The binder covered a stretch of β-strands and adjoining loops on a YaeQ family protein from Motiliproteus, a surface where exposed tyrosines lie among polar and acidic side chains. All structures here were modeled rather than measured, so every effect on binding is a prediction.

Target sequence: MARGSRIFKLKLYLSDMDRHCYEQLDLTLAQHPSESEQRLLTRLLAFGLEYEPGLAFGGGVSSTDEAPIWLRNDFDEVQHWIEIGQPDLERLAKLHKRHPRLSLYAYGANAHRWWHQHQASLSALPKLRFYQLDNTVIETLSEGLRSGAEVQLNRQDDLLYLSVADKQAEMPLTRLLPEA

Starting minibinder, 63 residues: SRISELFVKQLRKALRIFRDQGDDEQFLKILEHMYRFRGFSPAQKEFARRLIEAVEEYMRRRR

Predicted structure:
Amino acid sequence: MARGSRIFKLKLYLSDMDRHCYEQLDLTLAQHPSESEQRLLTRLLAFGLEYEPGLAFGGGVSSTDEAPIWLRNDFDEVQHWIEIGQPDLERLAKLHKRHPRLSLYAYGANAHRWWHQHQASLSALPKLRFYQLDNTVIETLSEGLRSGAEVQLNRQDDLLYLSVADKQAEMPLTRLLPEA
Amino acid sequence: SRISELFVKQLRKALRIFRDQGDDEQFLKILEHMYRFRGFSPAQKEFARRLIEAVEEYMRRRR
Repeated sequence: MARGSRIFKLKLYLSDMDRHCYEQLDLTLAQHPSESEQRLLTRLLAFGLEYEPGLAFGGGVSSTDEAPIWLRNDFDEVQHWIEIGQPDLERLAKLHKRHPRLSLYAYGANAHRWWHQHQASLSALPKLRFYQLDNTVIETLSEGLRSGAEVQLNRQDDLLYLSVADKQAEMPLTRLLPEA
Repeated sequence: SRISELFVKQLRKALRIFRDQGDDEQFLKILEHMYRFRGFSPAQKEFARRLIEAVEEYMRRRR
């Protein structure tokens, strides 16, 4: 864990009816000084949306060898790499080639433009699962994010009902890749 | 409303888990999540709370 990281101890109440996954998770997230609350919240939501036993946050801040979130087997082989934001496309292609499952959760005011600018390159990655989270919802909910916060993630029919402390919102889980 | 539909669907799912799988622990987990969700009305949350109490009493009596 990098020096200067802010530590968030959070309780995530996960009710994913689409995957039949119901968990109460005590999570510790390290926020690097360069990581926005919006990115931190996106990491947390991606963790819940992809949760299965063994899923973990990586150290990520100073090493390209660690994912924001990953699943590794008993031999420490990466089974699922989950990336956050708008990564460099050359790096994303290397991750895609290297790992059996790759997911990307884009967020932020520029995510829509980034997708359209790079759509051909992203679509050329057949294993990529690409999701885009609503910027207004992420901005609003991240204001409630603090250590000790209770977070609720409810999913049904790819509609998310979220609460972070005393703030709440709903948004679609928009999957842009693979195309239907 | 979509929130009221969510409440009903979560309750139906929880009841199916209880009826079909006998998984009291997961049933209570879903009810607790319903009770804690700030998007539900006070009446909906109170319903969940009362149901939690009833199920906990049932579990204490079960041999």

The binder's first helix lay across target M17, Q156 and Y161. Its second helix met target Y13, S15, Y22 and Q24, and the loop after it reached target Q152 and Q168.

## Variant 1: K9G+I30E

Predicted affinity decreased with K9G+I30E, and the starting design remained the running best. Binder K9 had formed a salt bridge with target D157, while binder I30 had rested against target Y22. The variant could not be placed reliably, but losing either the charge pair or the nonpolar contact could explain the decline.

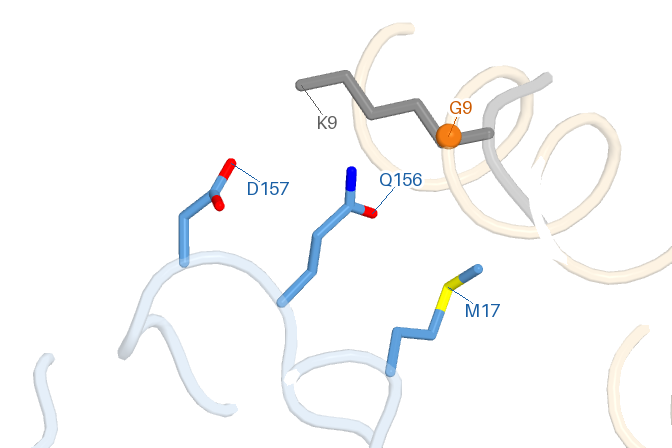
Binder substitution K9G, with the old residue in gray, the new in orange, and target M17, Q156 and D157 in blue. Dashes in these pictures mark polar contacts in a single prediction; the discussion ignores those that don't recur across predictions.

## Variant 2: Q10Y+H33N

Q10Y+H33N was predicted to stabilize the complex and became the running best. On the first helix, Y10 kept the glutamine's contacts with target M17 and N154 and added a hydrogen bond to S15. On the second, N33 preserved the histidine's hydrogen bonds to target S15 and the L14 backbone, exchanging one to Q152 for one to Q24. Both side chains plausibly suited these polar strands, though their contributions were not separated.

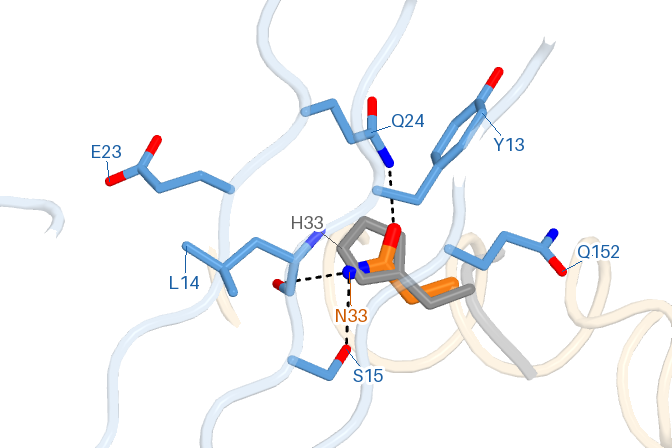
Binder H33N among target Y13, L14, S15, E23, Q24 and Q152.

## Variant 3: Y10L+N33F

Y10L+N33F left predicted affinity essentially unchanged and was not retained. Both positions lost their hydrogen bonds. Binder L10 touched only target M17, but F33 spread over target Y13, S15 and Q152 through N154. Broader packing may have compensated for the missing polar interactions.

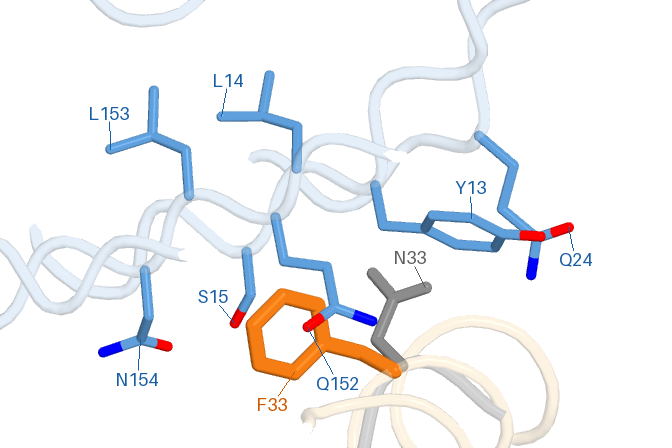
Binder N33F beside target Y13, S15, Q152, L153 and N154.

## Variant 4: R2T+E32T+N33T

Predicted binding was much weaker with R2T+E32T+N33T, which was discarded. In the running best, binder R2 paired with target E170 and N33 hydrogen-bonded to the strands, whereas E32 only grazed target Q24. No dependable pose emerged. Threonine may have been too short to replace those contacts, and its branching is also unfavorable in helices.

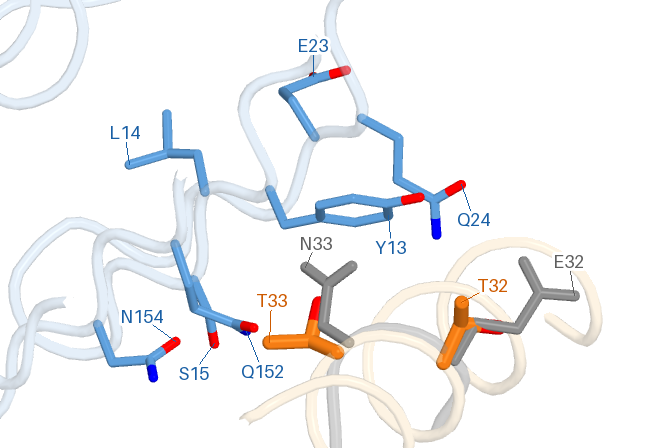
Binder N33T+E32T near target Y13, L14, S15 and Q24.

## Variant 5: K29R+R38V+G39Q

K29R+R38V+G39Q was expected to reduce affinity sharply and was set aside. Binder K29 had paired with target E23, and in the binder's loop R38 had hydrogen-bonded to target Q152 and A165, with G39 just reaching target Q168. The new contacts were uncertain. Removing the loop's arginine or its flexible glycine could have been costly, but no substitution was tested alone.

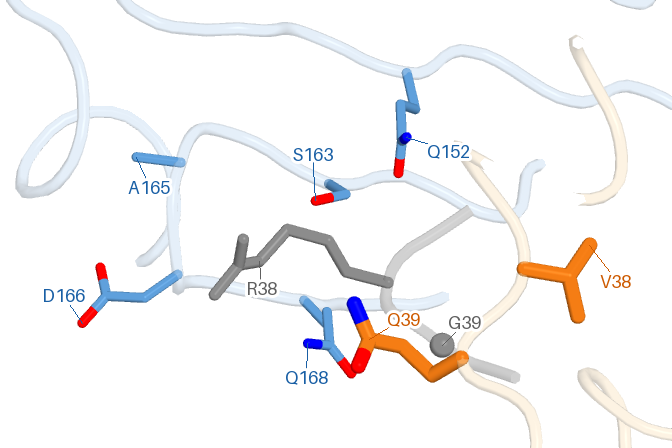
Binder R38V+G39Q, with the variant overlaid on the earlier pose, near target Q152, A165, D166 and Q168.

## Variant 6: Q26L+K29E

The second-helix pair Q26L+K29E was predicted to diminish binding, so variant 2 remained the running best. Binder Q26 had lain against target Y22. Reversing the charge at binder position 29 probably turned attraction to target E23 into repulsion, although the variant's placement was too uncertain to confirm this.

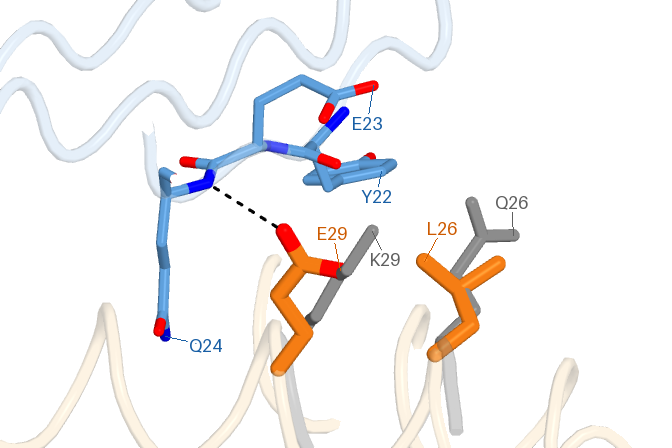
Binder K29E+Q26L alongside target Y22, E23 and Q24.

## Variant 7: R2K+K9L+F37N

With R2K+K9L+F37N, predicted binding was about as strong as before, and the running best stood. Binder K2 kept the salt bridge to target E170 but lost the arginine's contacts with L159 and Y161. Binder L9 touched target M17 and Q156 as lysine had, while N37 retained target Q152 and gave up Y161. New contacts elsewhere, including binder L6 against target N154, may have offset the losses.

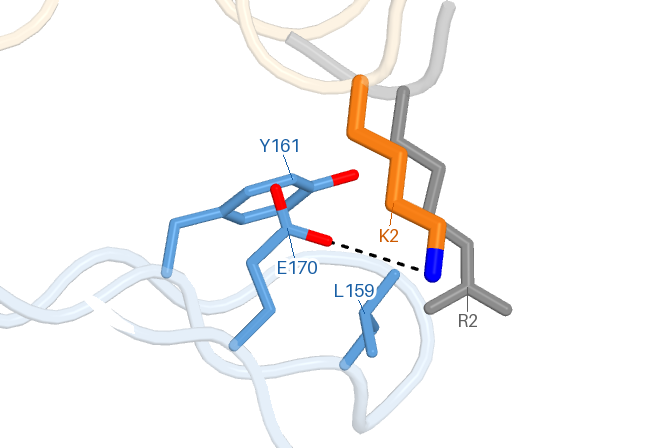
Binder R2K with target L159, Y161 and E170.

## Variant 8: K9R+Q26E+N33H

K9R+Q26E+N33H was predicted to destabilize the complex greatly and was dropped. It altered the residue lying on target M17 and Q156, put an acid where binder Q26 had met target Y22, and restored the original histidine. Without a trustworthy pose the cause remained unclear, though added negative charge near target E23 was one possibility.

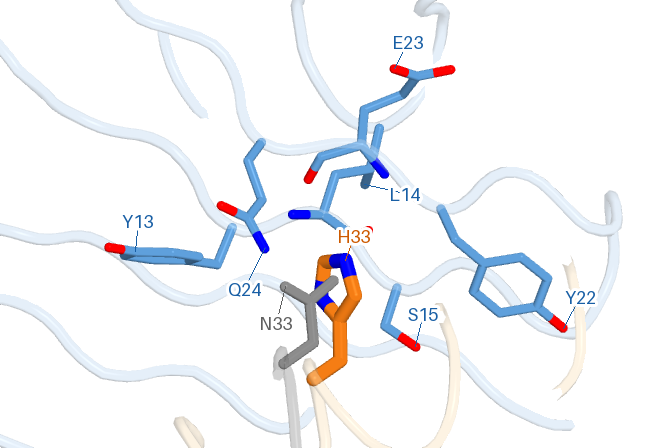
Binder N33H facing target Y13, L14, S15 and Y22 through Q24.

## Variant 9: K13D+K29R

Predicted affinity increased greatly with K13D+K29R, and both substitutions joined the running best. Binder K13 had hydrogen-bonded to target H20 and leaned on Y22; aspartate kept both interactions and added a hydrogen bond to Y22. Binder R29 traded the lysine's salt bridge for contact along target Y22, E23 and Q24. Binder Y10 also reached target Y22, suggesting a closer fit around that ring. K29R had appeared in the much poorer variant 5, so its value may have depended on the accompanying changes.

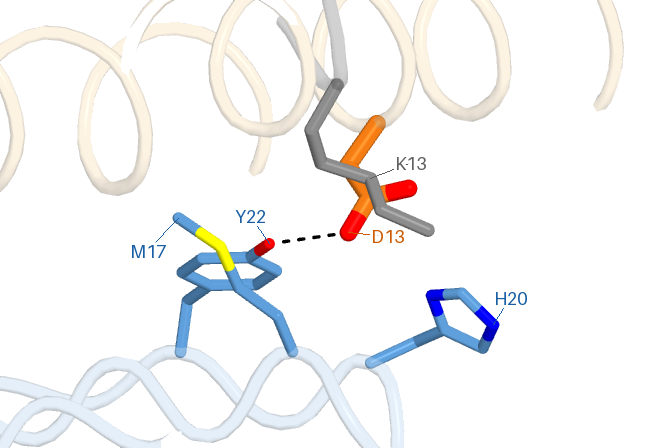
Binder K13D next to target M17, H20 and Y22.

## Variant 10: L6V+K9R+V55A

L6V+K9R+V55A was expected to enhance affinity and became the running best. Where binder K9 had touched only target M17, R9 also reached Q156 and formed salt bridges with D18 and D157. The smaller binder V6 kept target Y161 but released M17 and Q156, perhaps making room for the arginine, which had been paired with L6 in variant 8. Position 55, on the binder's third helix, made no lasting target contact before or after.

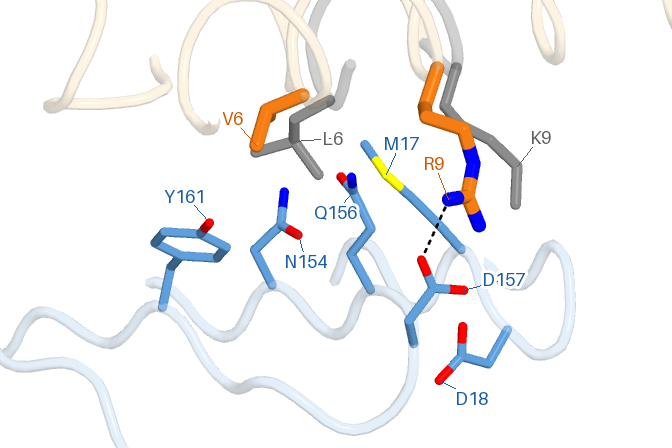
Binder K9R+L6V with target M17, D18, Q156, D157 and Y161.

## Variant 11: F40K+M59I

F40K+M59I made predicted binding far weaker and was not kept. Neither F40 in the binder's loop nor M59 in its third helix had steadily touched the target. Binder K40 gained a backbone hydrogen bond to target Q168, while binder D13 and R29 lost hydrogen bonds to target H20 and Y22, respectively. Such distant changes suggested an indirect effect through the binder's own structure.

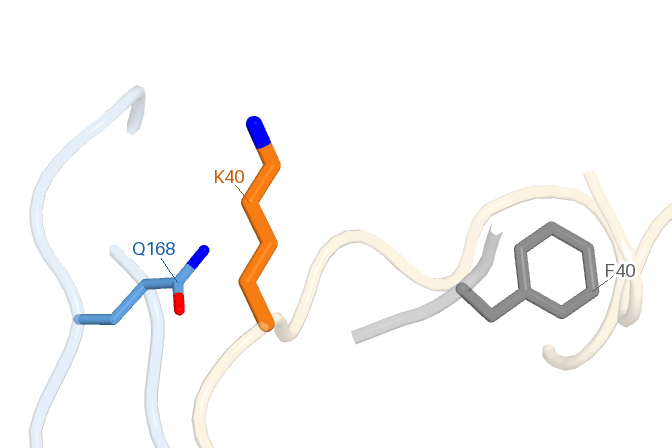
Binder F40K near target Q168, with the old binder overlaid on the new pose.

## Variant 12: R36M+F40K

A large decrease in predicted affinity followed R36M+F40K, leaving the running best unchanged. On the second helix, M36 still lay against target Y13 but lacked the arginine's hydrogen bond to it and its salt bridge to target E150. A backbone hydrogen bond to target Q152 also disappeared. These losses could not be separated from the effect of binder K40, which made no steady target contact.

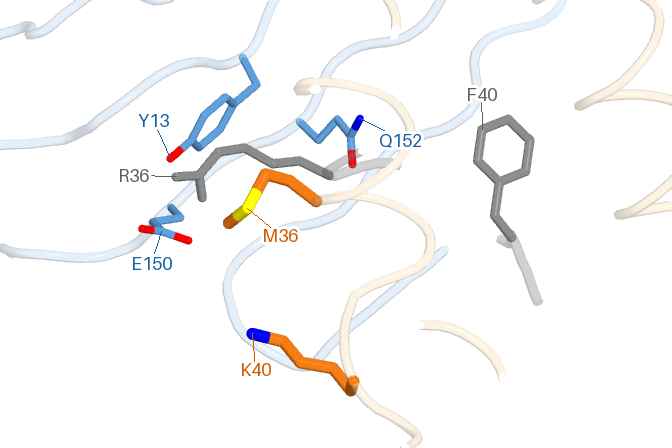
Binder R36M+F40K with target Y13, E150 and Q152.

## Variant 13: F40K+I52V

F40K+I52V was predicted to diminish binding severely and was rejected. Binder K40 merely brushed target Q168, and position 52 on the third helix had no persistent target contact in either form. The interface contacts did not explain the result; poorer packing within the binder might have been responsible.

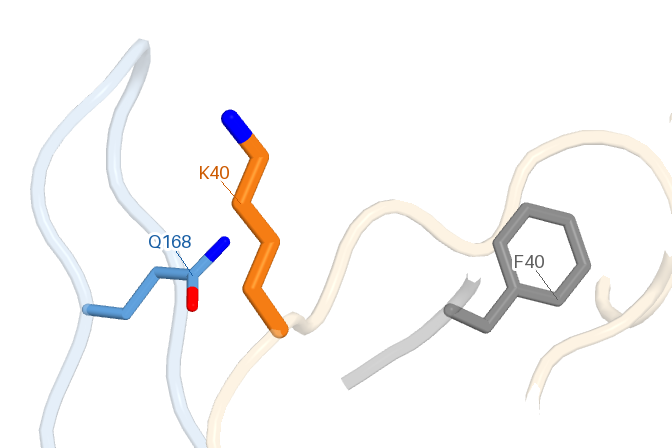
Binder F40K and target Q168, with the old binder superposed on the new pose.

## Variant 14: Q26R+E32K

Predicted binding was weaker with Q26R+E32K, so variant 10 remained the running best. Binder Q26 had only skimmed target H20, and R26 gained a hydrogen bond to its backbone. Binder K32, like the glutamate, hardly reached target Q24. These contacts did not account for the decline, which may have reflected crowding of positive charge along the second helix.

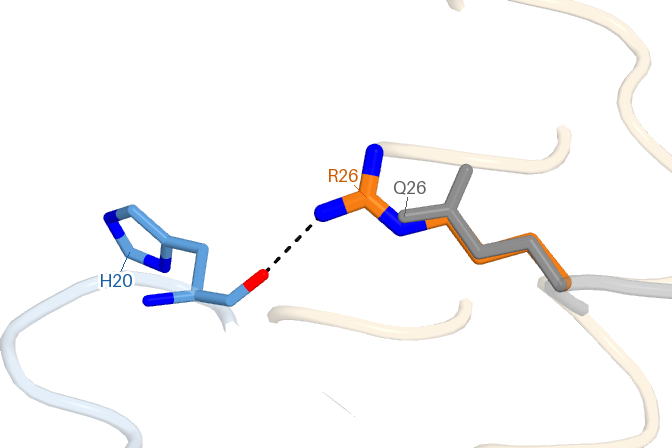
Binder Q26R beside target H20.

## Variant 15: I3R+Q21E+F40K

I3R+Q21E+F40K was predicted to destabilize the complex markedly and was not adopted. Binder I3 had lightly touched target Y161, but neither R3 nor the loop residue E21 held a target contact. The binder shifted, and although its K40 backbone bonded to target Q168, its R2 lost target L159 and E170 and its V6 lost target Y161. Every variant containing F40K suffered a large predicted loss, which implicated that substitution without isolating it.

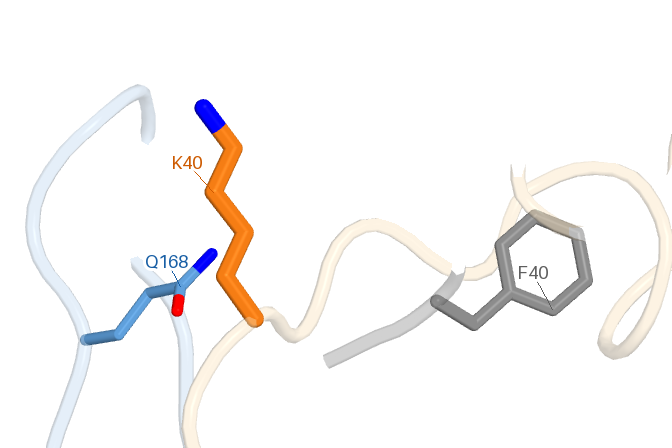
Binder F40K by target Q168, with the old binder placed in the new pose.

## What the predictions favor

The best design overall was variant 10, carrying L6V+K9R+Q10Y+K13D+K29R+H33N+V55A. Its interface was modeled with confidence, and its predicted binding was much stronger than that of the starting design.

Final sequence: SRISEVFVRYLRDALRIFRDQGDDEQFLRILENMYRFRGFSPAQKEFARRLIEAAEEYMRRRR

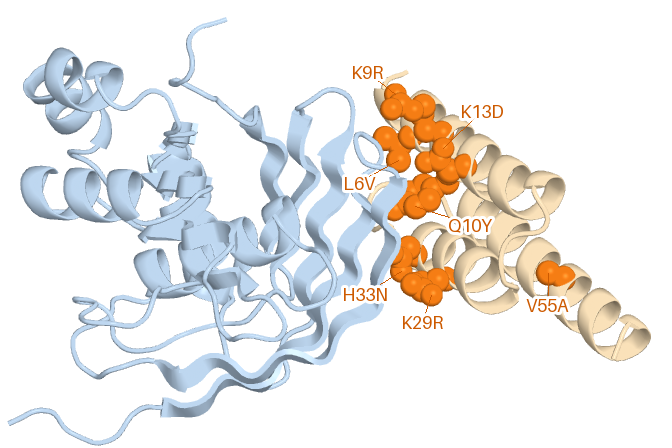
The final complex, with the target in pale blue, the binder in pale orange, and side chains that differ from the start as orange spheres.

On the binder's first helix, the predictions favored a positive residue at position 2 for target E170, and arginine at 9, accompanied by valine at 6, for target D18 and D157. Around target Y22 they favored binder Y10, D13, R29 and I30, combining hydrogen bonds with close packing. Binder position 33 suited asparagine, which bonded to the target's strands, although phenylalanine paired with L10 did about as well. Binder R36 supplied charge and hydrogen bonding for target E150 and Y13, while binder F37 and R38 covered target Y161, Q152 and Q168.

Because substitutions always came in groups, the cautions are inferences. The predictions argued against acids at binder positions 26, 29 and 30, against glycine or several threonines in the contacting helices, and against replacing R38 and G39 together. Most consistently, they disfavored lysine in place of binder F40, even though that phenylalanine made no steady contact with the target.